Tuning a nanobody against a Halanaerobium nuclease-family protein

An isoleucine on a target strand offers this nanobody both a backbone to hydrogen-bond with and a greasy side chain to lean on. Nearby lie a helix and charged loop residues. The target is a PD-(D/E)XK nuclease superfamily protein from Halanaerobium, possibly just one domain of it. All structures here are computed, and effects on binding are judged from those models without measurement.

Target: MTEAEMVKICYDKFKVNNNYKNIIREVPFLSRSIDMVLVTHKNEIVSIEFKLKNWKQAIKQALDHKNGADRAYICMPEPPTGFNKLFIEELKERGIGLIEFNPADDAINFIIEAEKNDNRWFPNINSLKDIVNRIANKKIFAI

Starting nanobody: QVQLVESGGGLVQPGRSLRLSCAASGYNISTLLVAWYRQAPGKQRELVASILPPTLINYADSVKGRFTISRDNGKNTVYLQMNSLKPEDTAVYYCNVRALKYWGQGTQVTVSS

Co-folded model of the target and the binder:
């Protein structure tokens, strides 16, 4: 299973839920691309970084997301030995949430809640909310 | 280092209520998914209810409307309120912290006339 396959499966499952106002893949932010952004019905911006194994890199990328997102998550398949305990401690310390992906049945489960980020850094020109709103509005009016 | 201690089980008549507690020590569980499972004799362990704050709560179909999961983060404790108990609810009830794969030792619930 590839990262892209996991992202697609999770995207499709999030859409079926109908729990989100918008779901957007590959959102440009701070010279990078966020793998997935969920917009809640309360207009919270939730970022998700997807990784198969490299949890240290996932944390670095999710920390970058916290510059613009209200909540930041990492989505990973659980390894056979369980998640690394240092990973779990870093998530809790940094307020990053965890979504577990189960490759056997494609189930997704939120298992650690992300903290609400009240100290977001906003560039004056291109906040993540502005970028997401522009993408969502383009979809509404495109034919 | 993390201990989960279930309590509140017992023998009760059908239609009565019990409240189970899962108290965690050695680790703050306030942001973690916590679940109650049960295992009846000769059966597989099954999910009963789960909670991830603030609002992500799930129940098995067999307990919906009768059981309520809740948490008190000040006490680092998760509860299962079990109302309208039936003989089919007889099982050992286990508390689980999903992210860390921690389990308690279980508490026996027996519903018998």
């Amino acid at each position: 299973m590839t990262e892209a396959e996991m992202v697609k499966i999770c995207y499709d499952k999030f859409k079926v839920n109908n729990n989100y106002k918008n779901i957007i893949r590959e959102v440009p932010f701070l010279s990078r691309s966020i793998d997935m952004v969920l917009v809640t019905h309360k207009n919270e911006i939730v970022s998700i970084e997807f990784k198969l194994k490299n949890w240290k890199q996932a944390i670095k990328q999710a920390l970058d997301h916290k510059n613009g997102a209200d909540r930041a998550y990492i989505c990973m398949p659980e390894p056979p030995t369980g998640f690394n305990k240092l990973f779990i401690e870093e998530l809790k310390e940094r307020g990053i949430g965890l979504i577990e992906f189960n490759p056997a049945d494609d189930a997704i489960n939120f298992i650690i809640e992300a903290e609400k980020n009240d100290n977001r850094w906003f560039p004056n020109i291109n906040s993540l909310k502005d970028i997401v709103n522009r993408i969502a509005n383009k979809k509404i009016f495109a034919i | 280092q993390v201990q989960l201690v279930e309590s509140g089980g017992g023998l009760v008549q059908p239609g009565r209520s019990l409240r189970l507690s899962c108290a965690a020590s050695g680790y703050n569980i306030s942001t973690l998914l916590v679940a109650w499972y049960r295992q009846a004799p000769g059966k597989q362990r099954e999910l009963v209810a789960s909670i991830l704050p603030p609002t992500l709560i799930n129940y098995a179909d067999s307990v919906k409307g009768r059981f309520t999961i809740s948490r008190d983060n000040g006490k680092n404790t998760v509860y299962l309120q079990m109302n309208s108990l039936k003989p089919e609810d007889t099982a050992v009830y286990y508390c689980n912290v999903r992210a860390l794969k921690y389990w308690g030792q279980g508490t026996q619930v027996t519903v018998s006339s």

Numbering is sequential along each chain, with no antibody scheme applied. Mutations are always in the nanobody, and each variant is compared with its parent, the best design so far.

What does Y27R+R98T do? Y27 in CDR1 lies against target helix residues E89 and K92, hydrogen-bonding to E89, while R98 in CDR3 pairs with target E100 and touches I111. The variant is predicted to bind far more weakly. It finds no reliable pose, perhaps because arginine replaces the ring poorly beside a positive lysine.

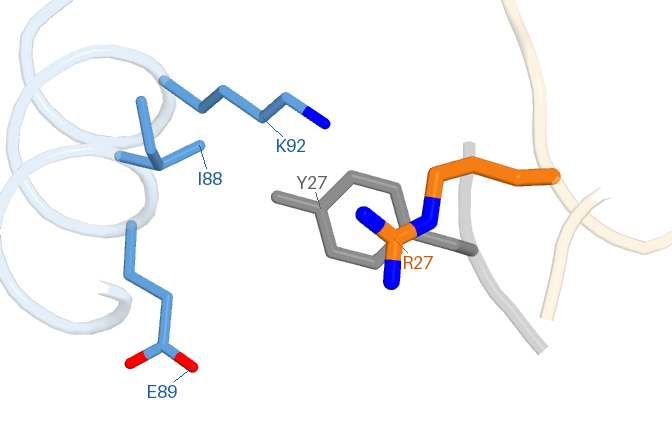
Y27R near target I88, E89 and K92, with the old side chain gray, the new orange and target residues blue. Only one of the repeated predictions is pictured each time, with dashes for its possible hydrogen bonds; the text goes by what most predictions agree on, which may be fewer bonds.

How does Y27G+L52F fare? It removes the same ring and enlarges CDR2's L52, which rests on target F110 and I112. The predicted loss is large. No dependable pose emerges; missing helix contacts or crowding at the strand could be responsible.

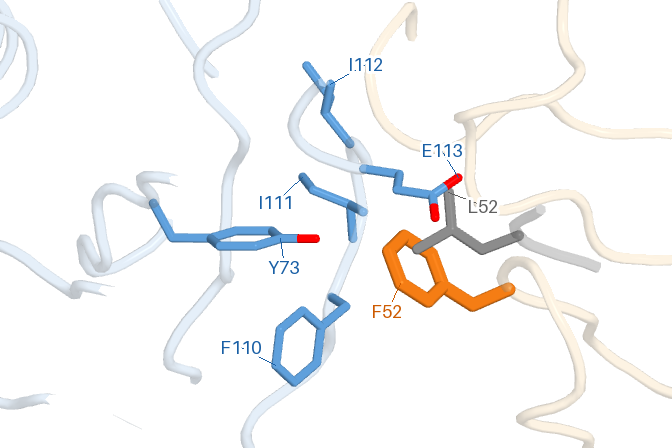
L52F near target F110, I112 and E113.

What about N28D+A99V? N28 in CDR1 hydrogen-bonds through its backbone to target K92, and A99 in CDR3 touches target I112. The modelled interface improves, making this the parent. D28 keeps the bond, V99 reaches target I88 and I111 as well as I112, and binder P54 meets target E113. Valine probably fills hydrophobic space, though aspartate's charge near K92 may also help.

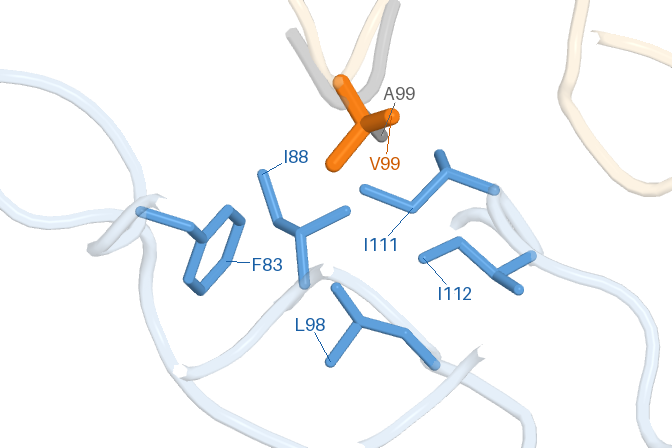
A99V among target F83, I88, L98, I111 and I112.

What follows from L32Q+Y102F? L32 in CDR1 sits on target I112, while Y102 in CDR3 now only grazes target K85. Predicted binding drops sharply. The pose becomes uncertain, plausibly because a polar amide suits isoleucine poorly.

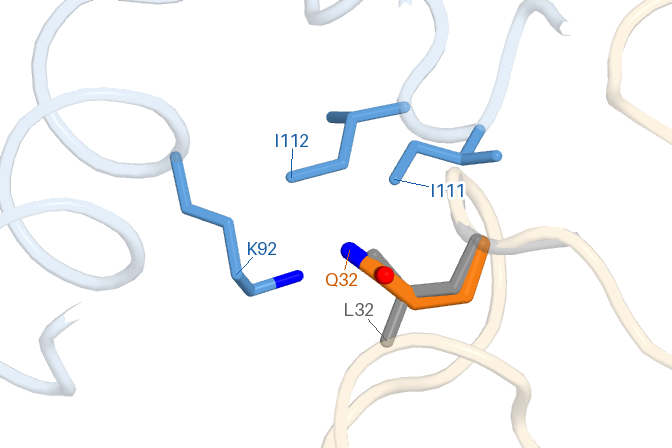
L32Q laid onto the parent's pose, near target K92, I111 and I112.

How does P53Y+V99D compare? P53 in CDR2 brushes target E113, and V99 nestles among target I88, I111 and I112. The modelled interface deteriorates badly. No convincing pose remains; burying a charge among isoleucines is probably costly, although the bulky tyrosine may contribute.

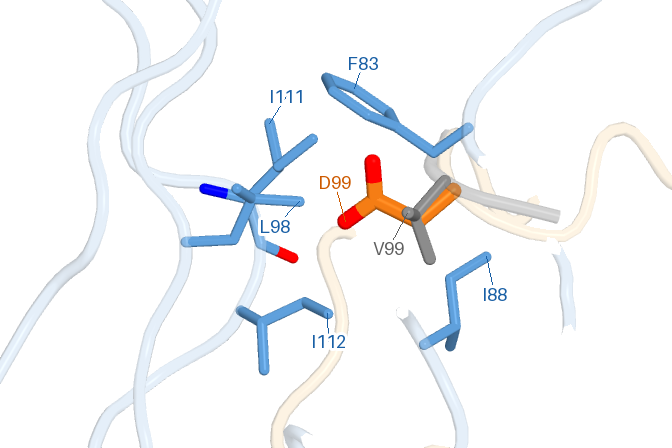
V99D laid onto the parent's pose, near target I88, I111 and I112.

What happens with T31D+L33S? In CDR1, T31 and L33 pair backbone to backbone with target E113 and I111 respectively, and L33's side chain also covers I111. A large loss is predicted. The pose is unreliable, perhaps because serine gives up hydrophobic cover or aspartate repels E113.

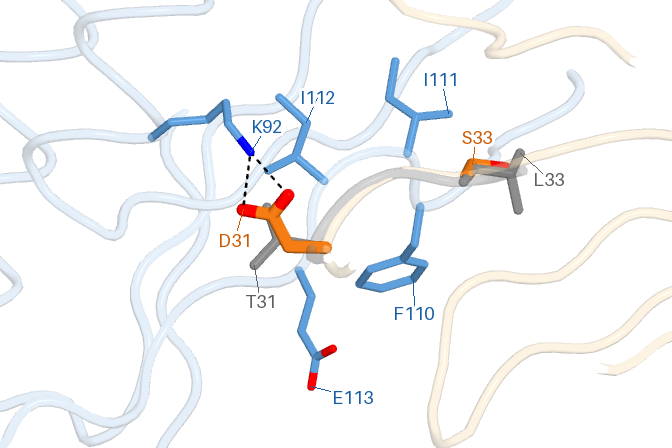
T31D+L33S beside target I111 and E113.

Where does L33V+L100F lead? L33 lies on target I111, and CDR3's L100 on target I88. The pair is predicted to diminish binding greatly. The model cannot place the nanobody with confidence. Both replacements are hydrophobic, so shape may matter at one or both positions.

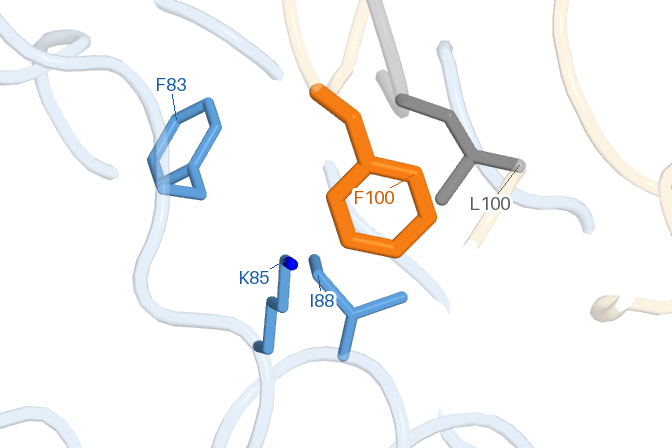
L100F near target F83, K85 and I88.

What is the effect of L56P+R98M? L56 in CDR2 touches target F110, and R98 forms its salt bridge with target E100. Binding is predicted to be much weaker. Neither new residue holds a steady contact, and binder L52 loses a contact with target E113. Proline may distort CDR2, but the mutations' effects cannot be separated.

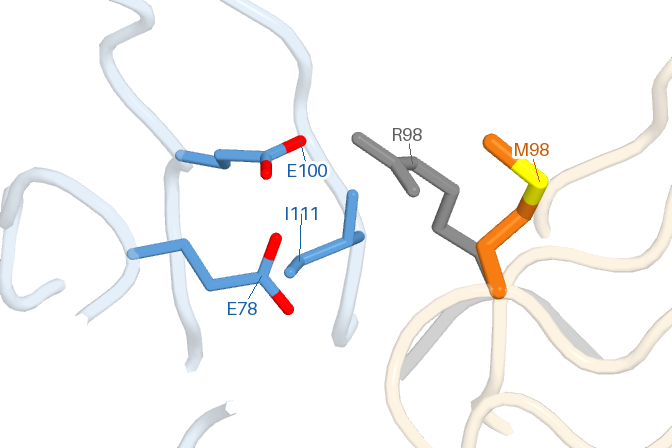
R98M near target E78, E100 and I111.

And R98G+Y102L? This replaces the arginine paired with target E100 and the tyrosine skimming target K85. Predicted binding is about unchanged, and the parent stays. Neither replacement makes a lasting contact, while binder P54 and V99 lose target E113 and I112 respectively. The contacts do not explain this tolerance, but the salt bridge appears dispensable, casting suspicion on the partner mutations in the earlier R98 variants.

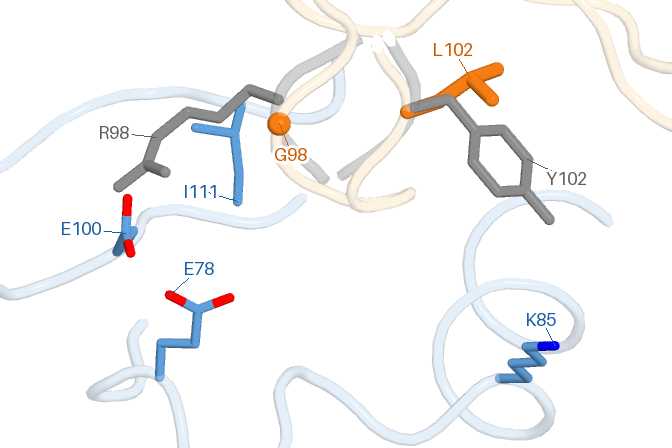
R98G+Y102L near target E78, K85, E100 and I111.

What does L33V+Y102D bring? Again the residues replaced are those on target I111 and at the edge of target K85. The modelled interface deteriorates severely, with no trustworthy pose. L33V is common to two such losses, suggesting that valine covers I111 poorly, though it is never tested alone.

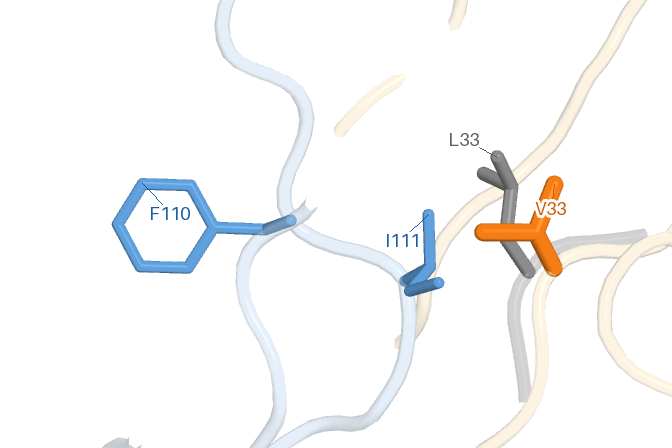
L33V beside target F110 and I111.

How does T31N+T55S turn out? T31 shares a backbone bond with target E113, whereas T55 in CDR2 has no stable contact. The prediction stays roughly level, so the parent is kept. N31 retains that bond and adds one to target K92, S55 remains free, and binder P54 leaves target E113. Backbone pairing can evidently survive a modest side-chain swap.

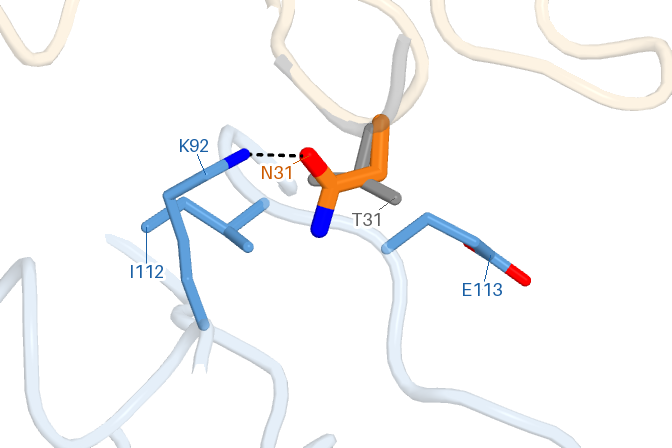
T31N near target K92, I112 and E113.

What comes of Y27T+T31W? Y27 lies along target E89 and K92, and T31 pairs with target E113. The result is a steep predicted loss. No firm pose is found; threonine may be too short for the helix, or tryptophan too large beside the strand.

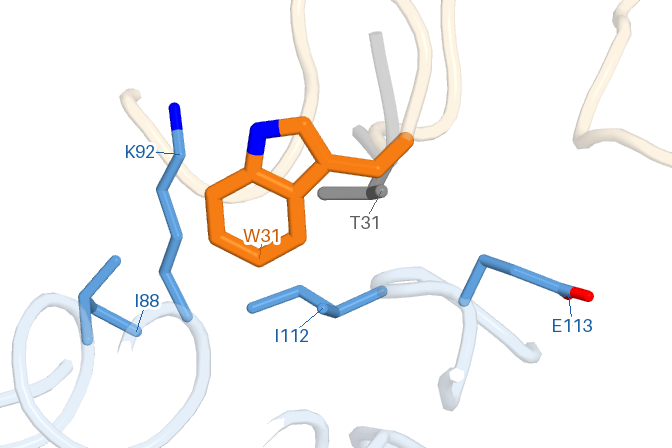
T31W near target I88, K92, I112 and E113.

What about P53T+L56V in CDR2? P53 makes only glancing contact with target E113, and L56 rests on target F110. The variant is predicted to bind far more tightly and becomes the parent. T53 settles against E113, binder P54 loses that contact, and V56 has no steady partner. Removing proline may let the loop fit better, though neither mutation is isolated.

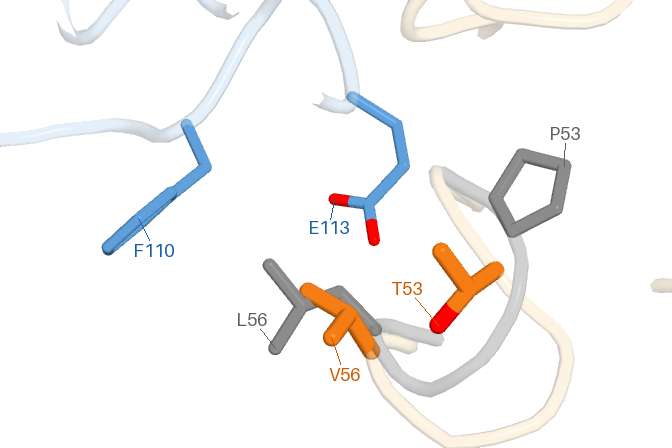
P53T+L56V beside target F110 and E113.

How does L52R+L100E perform? L52 now spans target F110 through E113, and L100 touches target I88. The pair is predicted to diminish binding drastically. The pose is in doubt, probably because charges now face largely hydrophobic surfaces.

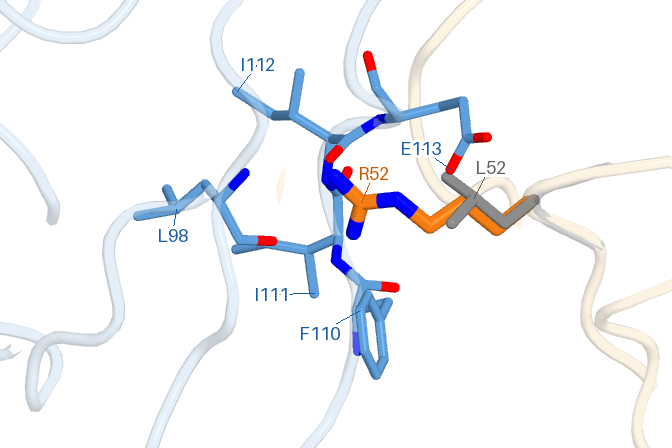
L52R laid onto the parent's pose, near target F110, I111, I112 and E113.

What does Y27Q+D28K change? Y27 contacts target E89 and K92, while D28's backbone bonds to K92. The modelled interface deteriorates. Q27 hydrogen-bonds to K92 but gives up the ring's packing and the E89 bond, and K28 keeps the backbone bond. Lost packing or repulsion between lysines could explain the decline.

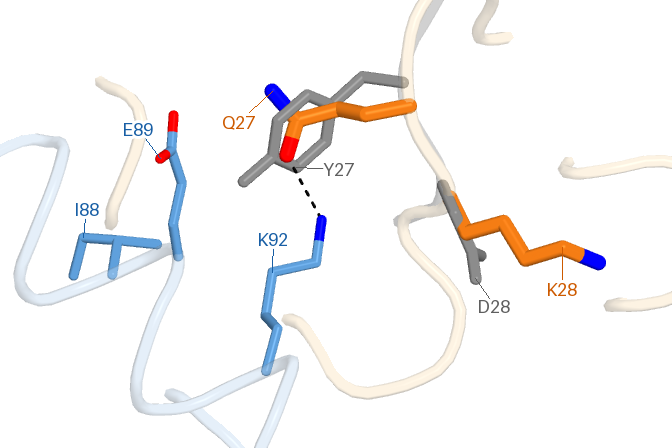
Y27Q+D28K near target I88, E89 and K92.

Where does L52D+R98I land? L52 covers target F110 through E113, and R98 meets target E100 and I111. Much weaker binding is predicted, with no credible pose. Since R98 can be lost elsewhere, the likelier cause is aspartate against hydrophobic residues and the acidic E113.

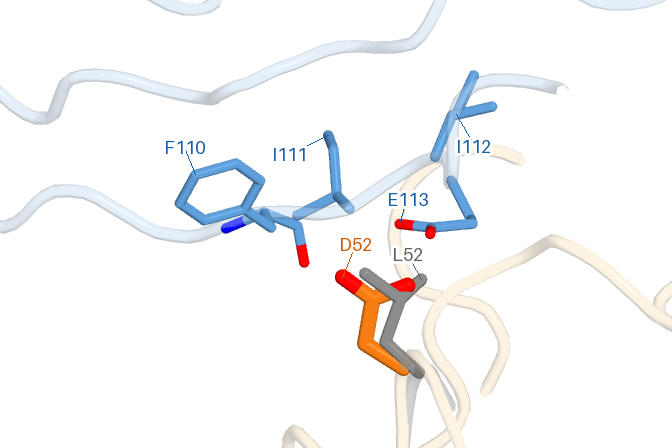
L52D laid onto the parent's pose, near target F110, I111, I112 and E113.

What happens with V56N+K101N? V56 has no consistent contact, and K101 in CDR3 forms a salt bridge with target E78. This is predicted to boost binding, and it becomes the parent. N56 brushes target F110 and N101 has no steady partner, but binder R98 picks up target E78 and V99 reaches target F83. CDR3 may settle better once its arginine takes over from the lysine.

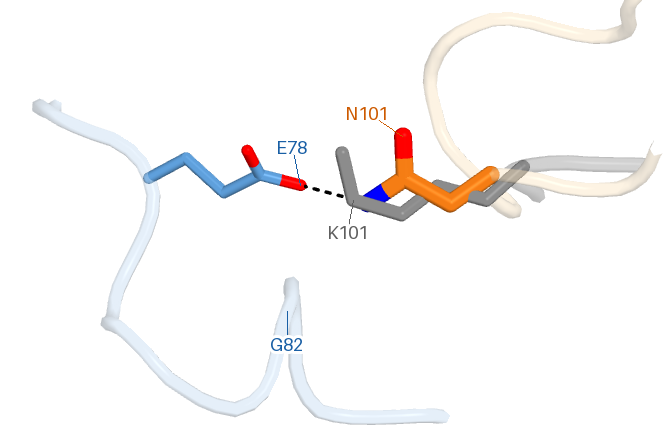
K101N near target E78 and G82.

How does T31E+L52H fare? T31 pairs with target E113's backbone, and L52 lies across target F110 through E113. The predicted loss is substantial. The pose cannot be trusted; glutamate may repel E113, or histidine may fit leucine's place poorly.

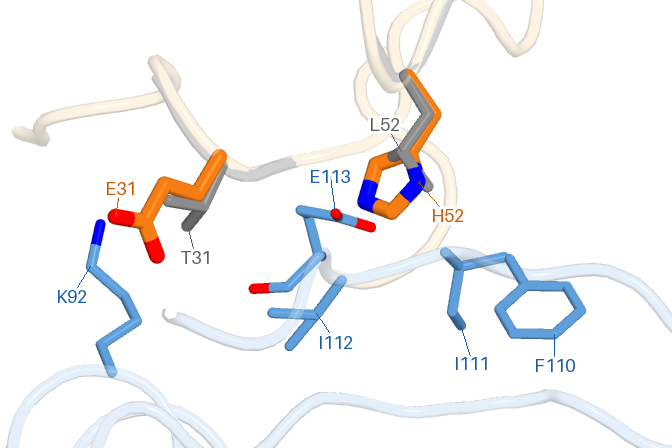
L52H+T31E laid onto the parent's pose, near target K92, F110, I112 and E113.

The best design overall carries N28D+P53T+L56N+A99V+K101N. Its modelled interface is confident, and it is predicted to bind far more tightly than the start.

Final nanobody: QVQLVESGGGLVQPGRSLRLSCAASGYDISTLLVAWYRQAPGKQRELVASILTPTNINYADSVKGRFTISRDNGKNTVYLQMNSLKPEDTAVYYCNVRVLNYWGQGTQVTVSS

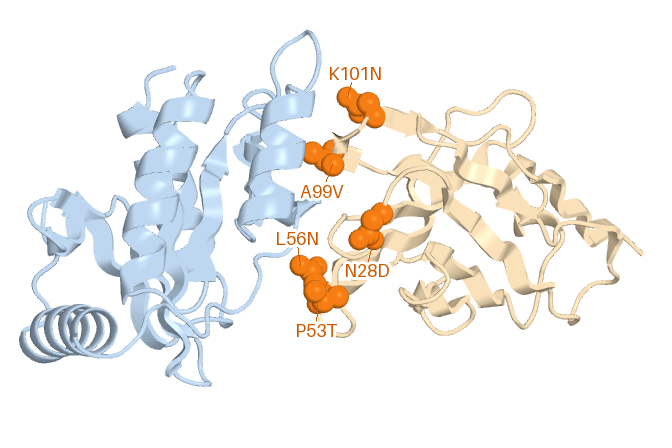
The final complex, with the target pale blue, the nanobody pale orange and side chains that differ from the start as orange spheres.

The predictions favor a binder that pairs its backbone with target I111 and E113, through positions 33 and 31, and covers the adjoining hydrophobic surface. That means leucines at binder positions 32, 33, 52 and 100, and valine at 99, facing target F83, I88, I111 and I112. They also favor tyrosine at 27 against target E89 and K92, a small neutral polar residue at 31, and threonine at 53 against target E113. Binder R98 pairs with target E78 and E100 in the best design, although it was dispensable in an earlier parent, and positions 55, 56, 101 and 102 accept some change.

The models disfavor charged or polar residues at the hydrophobic contacts, loss of the ring at 27, acidic or bulky residues at 31, and possibly proline at 56. Because every variant carries two mutations, each of these preferences remains an inference.